Designing an antibody against a Streptomyces nucleic acid-binding protein

A histidine sits near the end of a helix in this Streptomyces nucleic acid-binding protein, with leucines, an isoleucine and charged side chains around it. The binder is an antibody Fv. Every structure here, and every gain, loss or tie, is computed rather than measured.

Target: MSTDFPDDLVQLQRDLHATTADLKAFLDQHPGSPEPTDGWTDRPGEGYWRDRQREPSPGWSDDDKAREQELRQQLLDLIDQVHTHPYWESLTGPDLVKARMKLKHVDDEPDEG

Starting design: VH: QVQLVQSGAEVKKPGSSVKVSCKASGGDFDEYAFSWVRQAPGQGLEWMGSIYPDYGFQNYAQKFQGRVTITADESTSTAYMELSSLRSEDTAVYYCARKENAAKAHWGQGTLVTVSS VL: DIQMTQSPSSVSASVGDRVTITCRASQGIGDRFNWYQQKPGKAPKLLIYANGRLASGVPSRFSGSGSGTDFTLTISSLQPEDFATYYCQQSRYHWTFGQGTKVEIK

Modelled complex:
């Protein structure tokens, strides 16, 4: 059977994992910066060994900026809901630390009879 | 019990930067966010931003975006807030804060930063 | 950004009075609503969390109510140690504080 956590807390943690993964996937698909940037090049001869430069970034579309902001807001909301859940109020000190760690790994424990 | 101890008061010139530290003791540093709130003389509380060490990101108030940098050093249990391009309006007491859970919040003693010519 | 509009800006009251402070959010914030107390020269102190739950060590003369966008802090019988400034706060996505309500001795 699953954990001794409330069902709604477990669902929040799962949603938090999923949203974290969605944001990571989004950022992996959108390298560079959300806003346009000029590239830069070190002056010739300043760097030993390397011609140091950074490619210009064209920025993201307005839709992509809005999507990233939406994912960030969802993530922040989930973090807060998990950490402020009433379940934690009955725990203190080392017991609280252990319980929070156990929840972060709730889907890592498939050992069910 | 959790304690948050902040670095001492600072006097700064306009255009410079300040970095305030907040050392946590008596708790688990990496459990939750560190938040920074300032209060100008005779004014209300103003949130500046938070860092979420477990999740590897920061969330800044729009007003401070581009001027504030919030970092954390888990090895020393210390959070930092750096505010650049200081102006006289940045004169304030700067607090760090952390919630153990919804019912318990911990606040540092505050750090007065005075920006004057 | 979510705006928090707090009223009144100050109240003059006597020991034993019932004091009511209100706060309005510009949009719904669920239960991520808190009340703080601050005395001069001190850091803020959490009084009420999750719309109406008392923080650790807070006397029962303090109560919070409300939902959605409208919230109220009540002190049922004002005590000498309750003269302070009170701030509402929402903590959904980011933090926003109300402007504060100073409770002063009459």
């Amino acid at each position: 059977m699953s954990t001794d956590f409330p069902d709604d807390l477990v669902q929040l943690q799962r949603d938090l994992h999923a949203t974290t993964a969605d944001l990571k996937a989004f950022l992996d698909q959108h390298p560079g910066s959300p806003e346009p940037t000029d590239g830069w090049t070190d002056r010739p001869g300043e760097g030993y060994w390397r011609d140091r430069q950074r490619e210009p970034s064209p920025g993201w579309s307005d839709d992509d900026k809005a999507r990233e902001q939406e994912l960030r807001q969802q993530l922040l909301d989930l973090i807060d809901q998990v950490h402020t859940h009433p379940y934690w109020e009955s725990l203190t000190g080392p017991d609280l630390v252990k319980a929070r760690m156990k929840l972060k790994h709730v889907d890592d424990e498939p050992d069910e009879g | 019990q959790v304690q948050l101890v902040q670095s001492g008061a600072e006097v700064k010139k306009p255009g410079s930067s300040v970095k305030v530290s907040c050392k946590a003791s008596g708790g688990d540093f990496d459990e939750y966010a560190f938040s920074w709130v300032r209060q100008a003389p005779g004014q209300g509380l103003e949130w500046m931003g938070s860092i979420y060490p477990d999740y590897g990101f920061q969330n800044y108030a729009q007003k401070f975006q581009g001027r504030v940098t919030i970092t954390a050093d888990e090895s020393t249990s210390t959070a930092y807030m750096e505010l650049s391009s200081l102006r006289s309006e940045d004169t304030a007491v700067y607090y760090c804060a952390r919630k153990e859970n919804a019912a318990k919040a911990h606040w540092g003693q505050g750090t007065l930063v005075t920006v004057s010519s | 950004d979510i705006q928090m509009t707090q009223s009144p800006s100050s109240v003059s009251a006597s020991v034993g009075d019932r004091v009511t402070i209100t706060c309005r959010a510009s949009q719904g914030i669920g239960d991520r609503f808190n009340w703080y107390q601050q005395k001069p020269g001190k850091a803020p102190k959490l009084l009420i969390y999750a719309n109406g739950r008392l923080a650790s060590g807070v006397p029962s003369r303090f109560s919070g109510s409300g939902s959605g966008t409208d919230f109220t802090l009540t002190i049922s019988s004002l005590q000498p140690e309750d003269f302070a400034t009170y701030y509402c706060q929402q903590s959904r996505y980011h933090w926003t504080f109300g402007q504060g309500t100073k409770v002063e001795i009459k």

Numbering is sequential along each chain. Binder residues are marked VH or VL, and unmarked residues are the target's. Each step mutates the template, the best design so far.

Step 1. How does mutating VH tyrosine 32 to histidine, VH tyrosine 52 to aspartate and VH asparagine 101 to glycine affect binding? Prediction: it weakens sharply. In the template these residues rest against His83, Leu76 with Ile79, and Glu89, respectively. The mutant cannot be placed reliably, though a charge facing the hydrophobic Leu76 and Ile79 is a plausible liability.

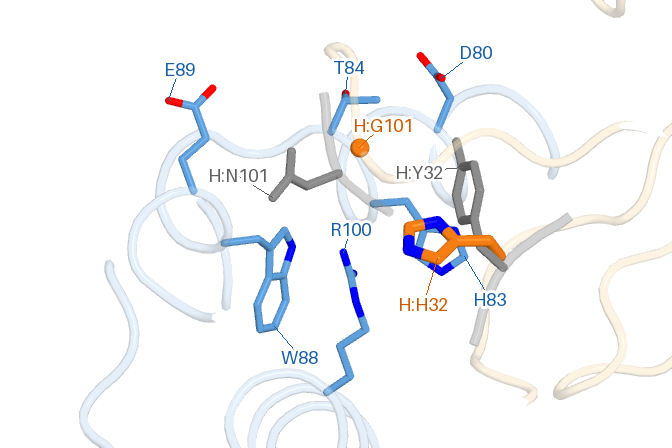
VH tyrosine 32 to histidine and VH asparagine 101 to glycine near His83 and Glu89, with old side chains gray, new ones orange and target residues blue. In every panel, a dashed line is a polar contact in that particular model; some don't hold up in repeat predictions, and the text doesn't count them.

Step 2. Gain, loss or no change from VH aspartate 28 to asparagine, VL serine 91 to asparagine and VL arginine 92 to methionine? Prediction: loss. VH Asn28 keeps the contact with Val97, but VL Asn91 loses a faint one with Asp80. VL Met92 trades a salt bridge to Asp77 for a brush with Leu76. No single cause can be isolated.

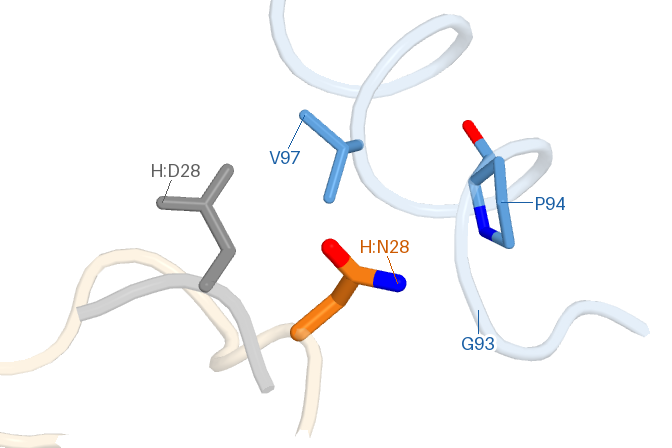
VH aspartate 28 to asparagine, beside Gly93, Pro94 and Val97.

Step 3. Is binding gained or reduced with VH tyrosine 32 to phenylalanine and VL alanine 55 to glutamine? Prediction: neither; it is about the same, and the template stays. The ring shifts from His83 to Leu96, suggesting that its hydroxyl is dispensable. VL position 55 stays clear of the target. Elsewhere, VL Arg32 exchanges its Asp77 salt bridge for a hydrogen bond to Thr84, and VL Tyr49 loses its hydrogen bond to Glu89.

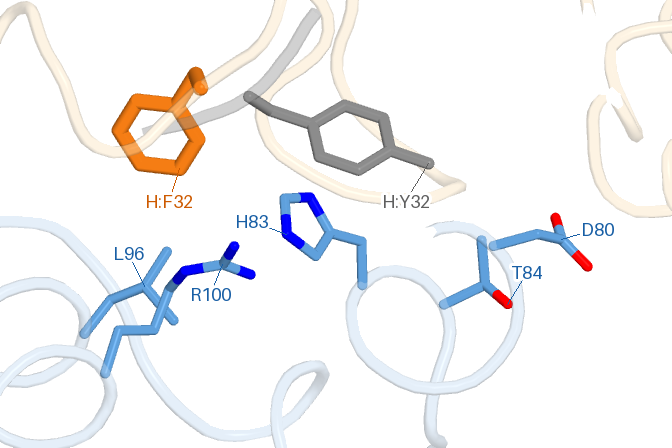
VH tyrosine 32 to phenylalanine, near His83, Leu96 and Arg100.

Step 4. Does mutating VH aspartate 28 to phenylalanine, VH aspartate 54 to leucine and VH tyrosine 55 to serine improve binding? Prediction: no, it makes binding much worse. No dependable pose emerges. Leucine cannot reproduce the salt bridge from VH Asp54 to Lys104, and serine is probably too small to cover Leu16 and Ile79. The Val97 contact is altered too.

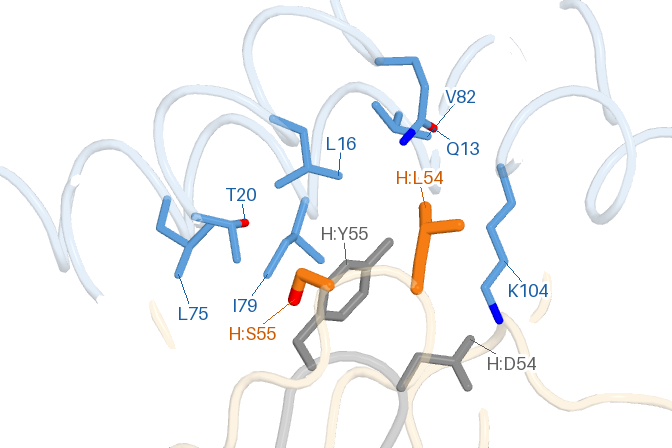
VH tyrosine 55 to serine and VH aspartate 54 to leucine, near Leu16, Ile79 and Lys104.

Step 5. What is the impact of VH aspartate 54 to glutamine, VH alanine 102 to threonine and VL tyrosine 93 to arginine? Prediction: binding strength decreases. Neutral VH Gln54 only grazes Lys104, a possible cause. VH Thr102 and VL Arg93 keep their predecessors' partners, Thr84 and Gln73. VH Glu100 also loses its backbone hydrogen bond to Arg100, and VL Arg32 its bridge to Asp77.

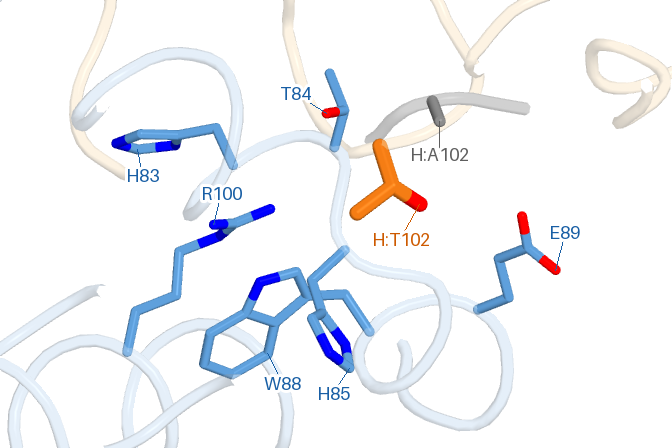
VH alanine 102 to threonine, near His83, Thr84 and Glu89.

Step 6. Gain, loss or no change from VH tyrosine 32 to arginine, VH phenylalanine 57 to aspartate and VL arginine 92 to glutamate? Prediction: a large loss. The pose is too uncertain to read. The mutations remove a ring from His83, put a charge where VH Phe57 covers Leu75, Leu76 and Ile79, and turn a partner of Asp77 into an acid that could repel it.

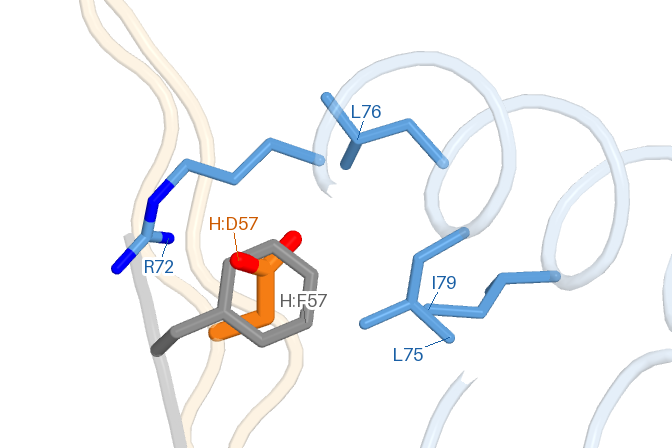
VH phenylalanine 57 to aspartate, laid onto the template's pose beside Leu75, Leu76 and Ile79.

Step 7. Is binding gained or reduced with VH aspartate 54 to proline, VL arginine 32 to proline and VL arginine 53 to lysine? Prediction: reduced. The salt bridges these residues make, respectively to Lys104, to Asp77 and Asp80, and to Glu89, all vanish. Lysine keeps its charge, but the prolines cannot pair with charged groups, which may explain the drop.

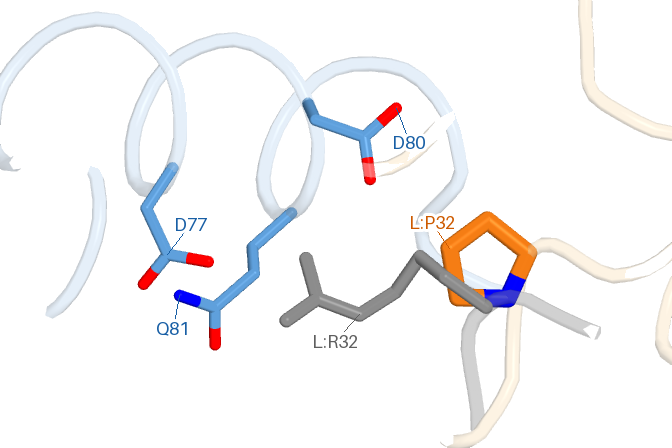
VL arginine 32 to proline, facing Asp77, Asp80 and Gln81.

Step 8. Does mutating VH tyrosine 55 to lysine and VL arginine 32 to tyrosine improve binding? Prediction: no, it is far weaker. The mutant finds no convincing pose. Each swap looks mismatched, with a charge replacing the ring on Leu16 and Ile79, and a ring replacing the charge at Asp77 and Asp80.

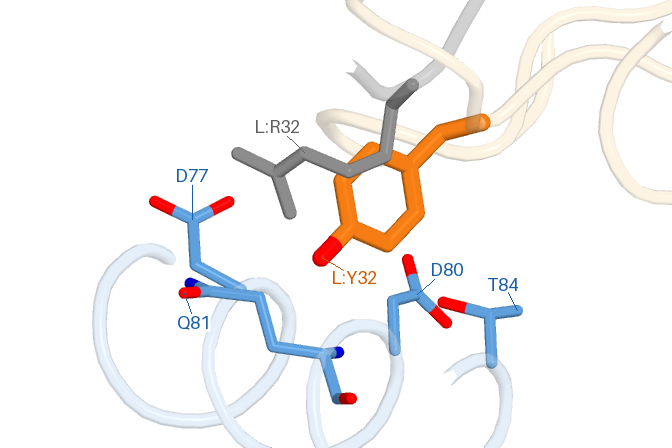
VL arginine 32 to tyrosine, near Asp77, Asp80 and Thr84.

Step 9. How does VH lysine 99 to arginine affect binding? Prediction: binding strength increases, and this becomes the template. The lysine in CDR-H3 scarcely reaches Thr84, whereas arginine makes a backbone hydrogen bond with His83. Its longer reach and extra hydrogen-bond donors probably help, with no change in charge.

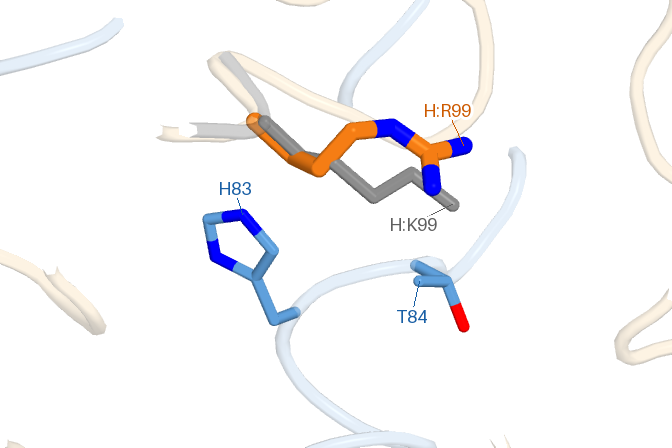
VH lysine 99 to arginine, beside His83 and Thr84.

Step 10. Gain, loss or no change from VH alanine 102 to serine? Prediction: loss. Alanine sits against Thr84, while serine makes only glancing contact, and VL Tyr49 stops packing against Glu89. This spot seems to prefer a small nonpolar group to a hydroxyl.

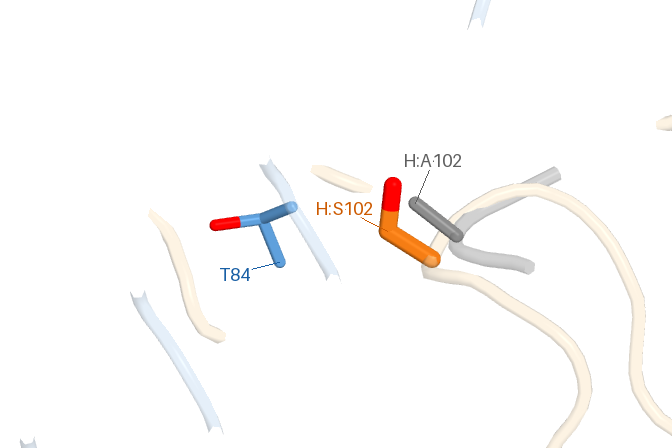
VH alanine 102 to serine beside Thr84, with the old binder laid onto the new pose.

Step 11. Is binding gained or reduced with VH phenylalanine 57 to tryptophan? Prediction: reduced. In this template, phenylalanine lies against Arg72, Leu75 and Leu76. Tryptophan reaches Leu23 but gives up Leu76, so the larger ring seems a poorer fit. A new contact between VL Arg32 and Gln81 does not compensate.

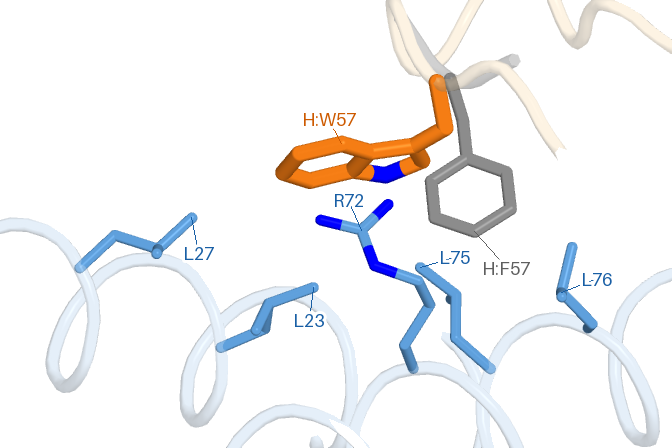
VH phenylalanine 57 to tryptophan, among Leu23, Arg72, Leu75 and Leu76.

Step 12. Does mutating VH tyrosine 32 to arginine, VH asparagine 101 to proline and VL tyrosine 93 to leucine improve binding? Prediction: no, it makes binding worse. The pose shifts, and VH Arg32 abandons the tyrosine's contacts with Val82, His83 and Arg100. VH Pro101 moves from Glu89 to His83, Trp88 and Arg100, and VL Leu93 from Gln73 and Asp77 to Leu76. VH Glu100 loses its hold, and VL Asp31 comes close to the like-charged Asp80.

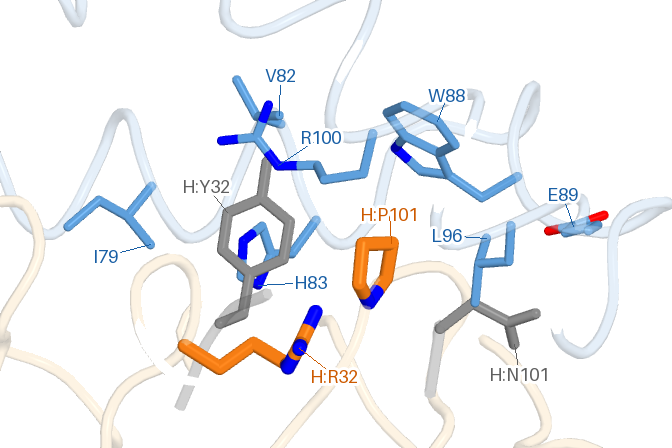
VH asparagine 101 to proline and VH tyrosine 32 to arginine, near His83, Trp88 and Arg100.

Step 13. What is the impact of VH tyrosine 52 to phenylalanine and VH arginine 99 to glycine? Prediction: binding strength decreases. The ring still covers Leu76 and Ile79, but glycine loses the bond to His83, and VH Glu100 leaves Leu96. Given step 9, the missing arginine is the likelier cause.

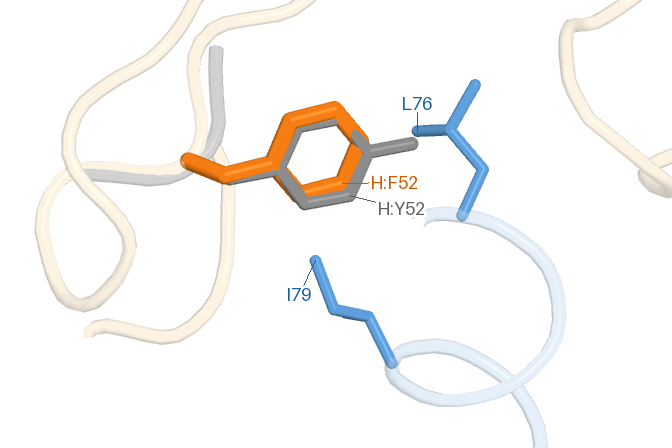
VH tyrosine 52 to phenylalanine, against Leu76 and Ile79.

Step 14. Gain, loss or no change from VL tyrosine 49 to lysine and VL tyrosine 93 to leucine? Prediction: loss. The framework residue VL Tyr49 packs against and hydrogen-bonds to Glu89; lysine does neither, despite its complementary charge. VL Leu93 leaves Asp77, meets Arg72 and Leu76, and makes a backbone hydrogen bond with Gln73. VL Arg53 picks up Glu89, but VH Asn101 lets go of it, and VL Arg92 of Asp77.

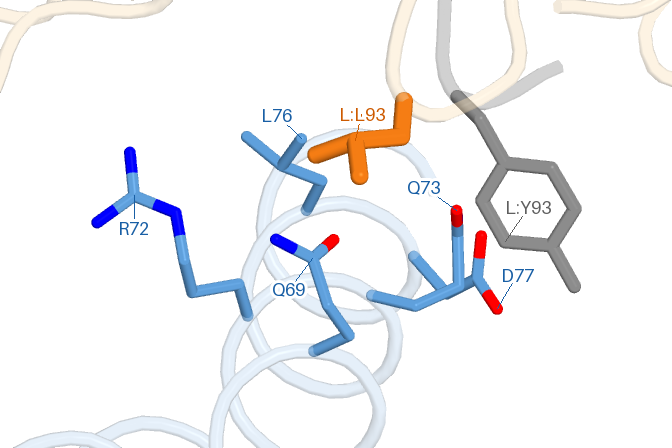
VL tyrosine 93 to leucine, near Arg72, Gln73 and Leu76.

Step 15. Is binding gained or reduced with VH tyrosine 32 to aspartate, VH tyrosine 52 to arginine and VH aspartate 54 to glutamate? Prediction: greatly reduced. VH Asp32 hydrogen-bonds to His83, VH Arg52 pairs with Asp80, and VH Glu54 keeps the bridge to Lys104. Yet the pose shifts, VH Arg52 leaves Leu76, and VH Tyr55 leaves Leu16. The new polar bonds apparently cannot replace aromatic packing.

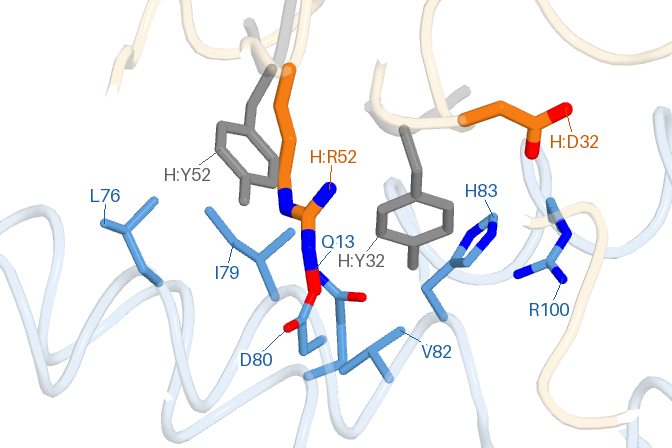
VH tyrosine 32 to aspartate and VH tyrosine 52 to arginine, near Ile79, Asp80 and His83.

Step 16. Does mutating VH tyrosine 32 to lysine, VH phenylalanine 57 to leucine and VL arginine 32 to tyrosine improve binding? Prediction: no, it is much worse. In a shifted pose, VH Lys32 has no lasting contact, VH Leu57 retains only Leu75, and VL Tyr32 rests on Gln81 instead of pairing with Asp77 and Asp80. VH Glu100 and VH Asn101 also lose their partners.

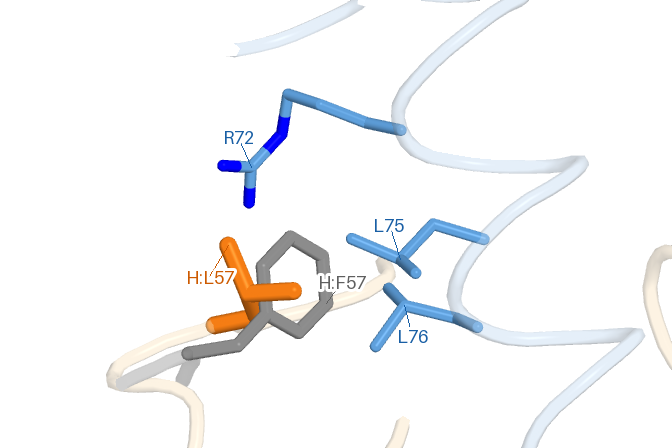
VH phenylalanine 57 to leucine, near Arg72, Leu75 and Leu76.

Step 17. How does mutating VL arginine 92 to glycine and VL tyrosine 93 to proline affect binding? Prediction: binding strength increases, and both mutations enter the template. Glycine surrenders the Asp77 salt bridge, while proline moves from the tyrosine's partners, Gln73 and Asp77, onto Leu76 and Asp80. VH Asp54 gains a hydrogen bond to His83, and VH Phe57 reaches Leu23. The pair may reshape CDR-L3 for a closer fit.

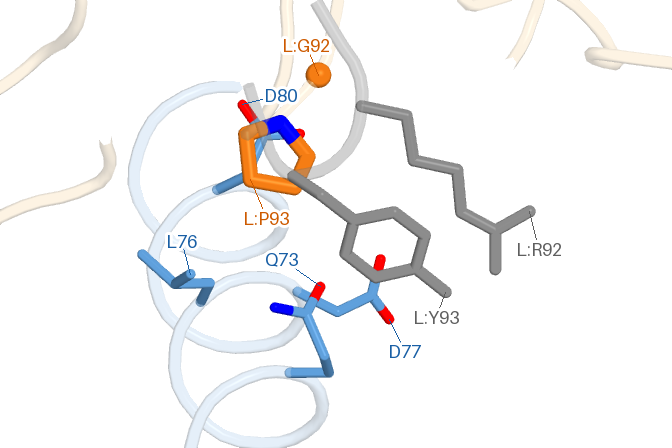
VL tyrosine 93 to proline and VL arginine 92 to glycine, near Leu76, Asp77 and Asp80.

Step 18. Gain, loss or no change from VH glutamine 58 to threonine, VH asparagine 101 to threonine and VL arginine 53 to lysine? Prediction: gain, and all are kept. VH Thr58 preserves a backbone hydrogen bond with Arg72, and VH Thr101 adds Trp88 to its Glu89 contact. VL Lys53 drops the Glu89 salt bridge and just skims Pro86. VH Tyr55 now meets Lys104. The added packing may outweigh the lost bridge, though no mutation is tested alone.

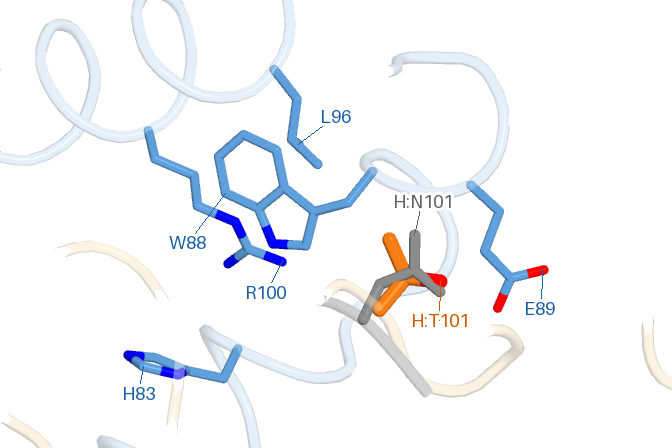
VH asparagine 101 to threonine, beside Trp88 and Glu89.

The best design combines steps 9, 17 and 18. It is predicted to bind far better than the starting design, with a confidently modelled interface.

Final design: VH: QVQLVQSGAEVKKPGSSVKVSCKASGGDFDEYAFSWVRQAPGQGLEWMGSIYPDYGFTNYAQKFQGRVTITADESTSTAYMELSSLRSEDTAVYYCARRETAAKAHWGQGTLVTVSS VL: DIQMTQSPSSVSASVGDRVTITCRASQGIGDRFNWYQQKPGKAPKLLIYANGKLASGVPSRFSGSGSGTDFTLTISSLQPEDFATYYCQQSGPHWTFGQGTKVEIK

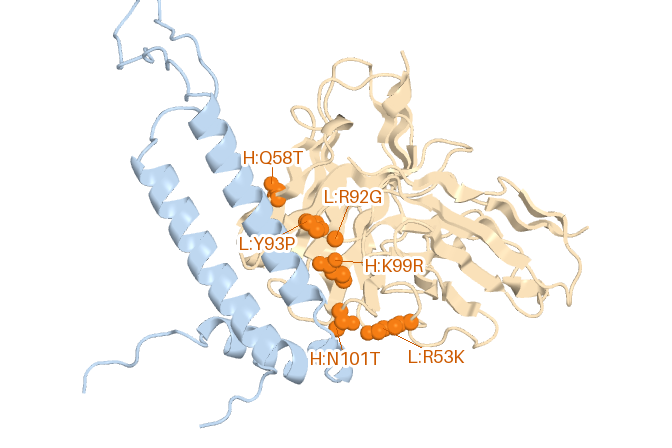
The final complex, with the target pale blue, the binder pale orange and side chains that differ from the start as orange spheres.

What does this target want? The predictions favor aromatic rings on its hydrophobic surfaces. VH Tyr52, VH Tyr55 and VH Phe57 together cover Leu16, Leu23, Leu75, Leu76 and Ile79, with phenylalanine preferred over tryptophan at VH 57. VH 32, which finishes against Leu96 and Val97, appears to accept tyrosine or phenylalanine.

Around these rings, the predictions favor complementary charges: VH Asp54 for Lys104, VL Arg32 for Asp77 and Asp80, and VH Arg99, which finishes paired with Asp80 and packed against Thr84. They also favor compact side chains at close quarters, namely VH Ala102 on Thr84, VH Thr101 by Trp88, and VL Pro93, alongside VL Gly92, on Leu76. VL Tyr49 remains the partner for Glu89.

Avoid serine at VH 102 and charges at the aromatic positions; every design with such a charge is predicted to bind worse, although each carries other mutations too. Salt bridges alone are a poor guide, since those from VL 92 and VL 53 disappear in steps that improve predicted binding.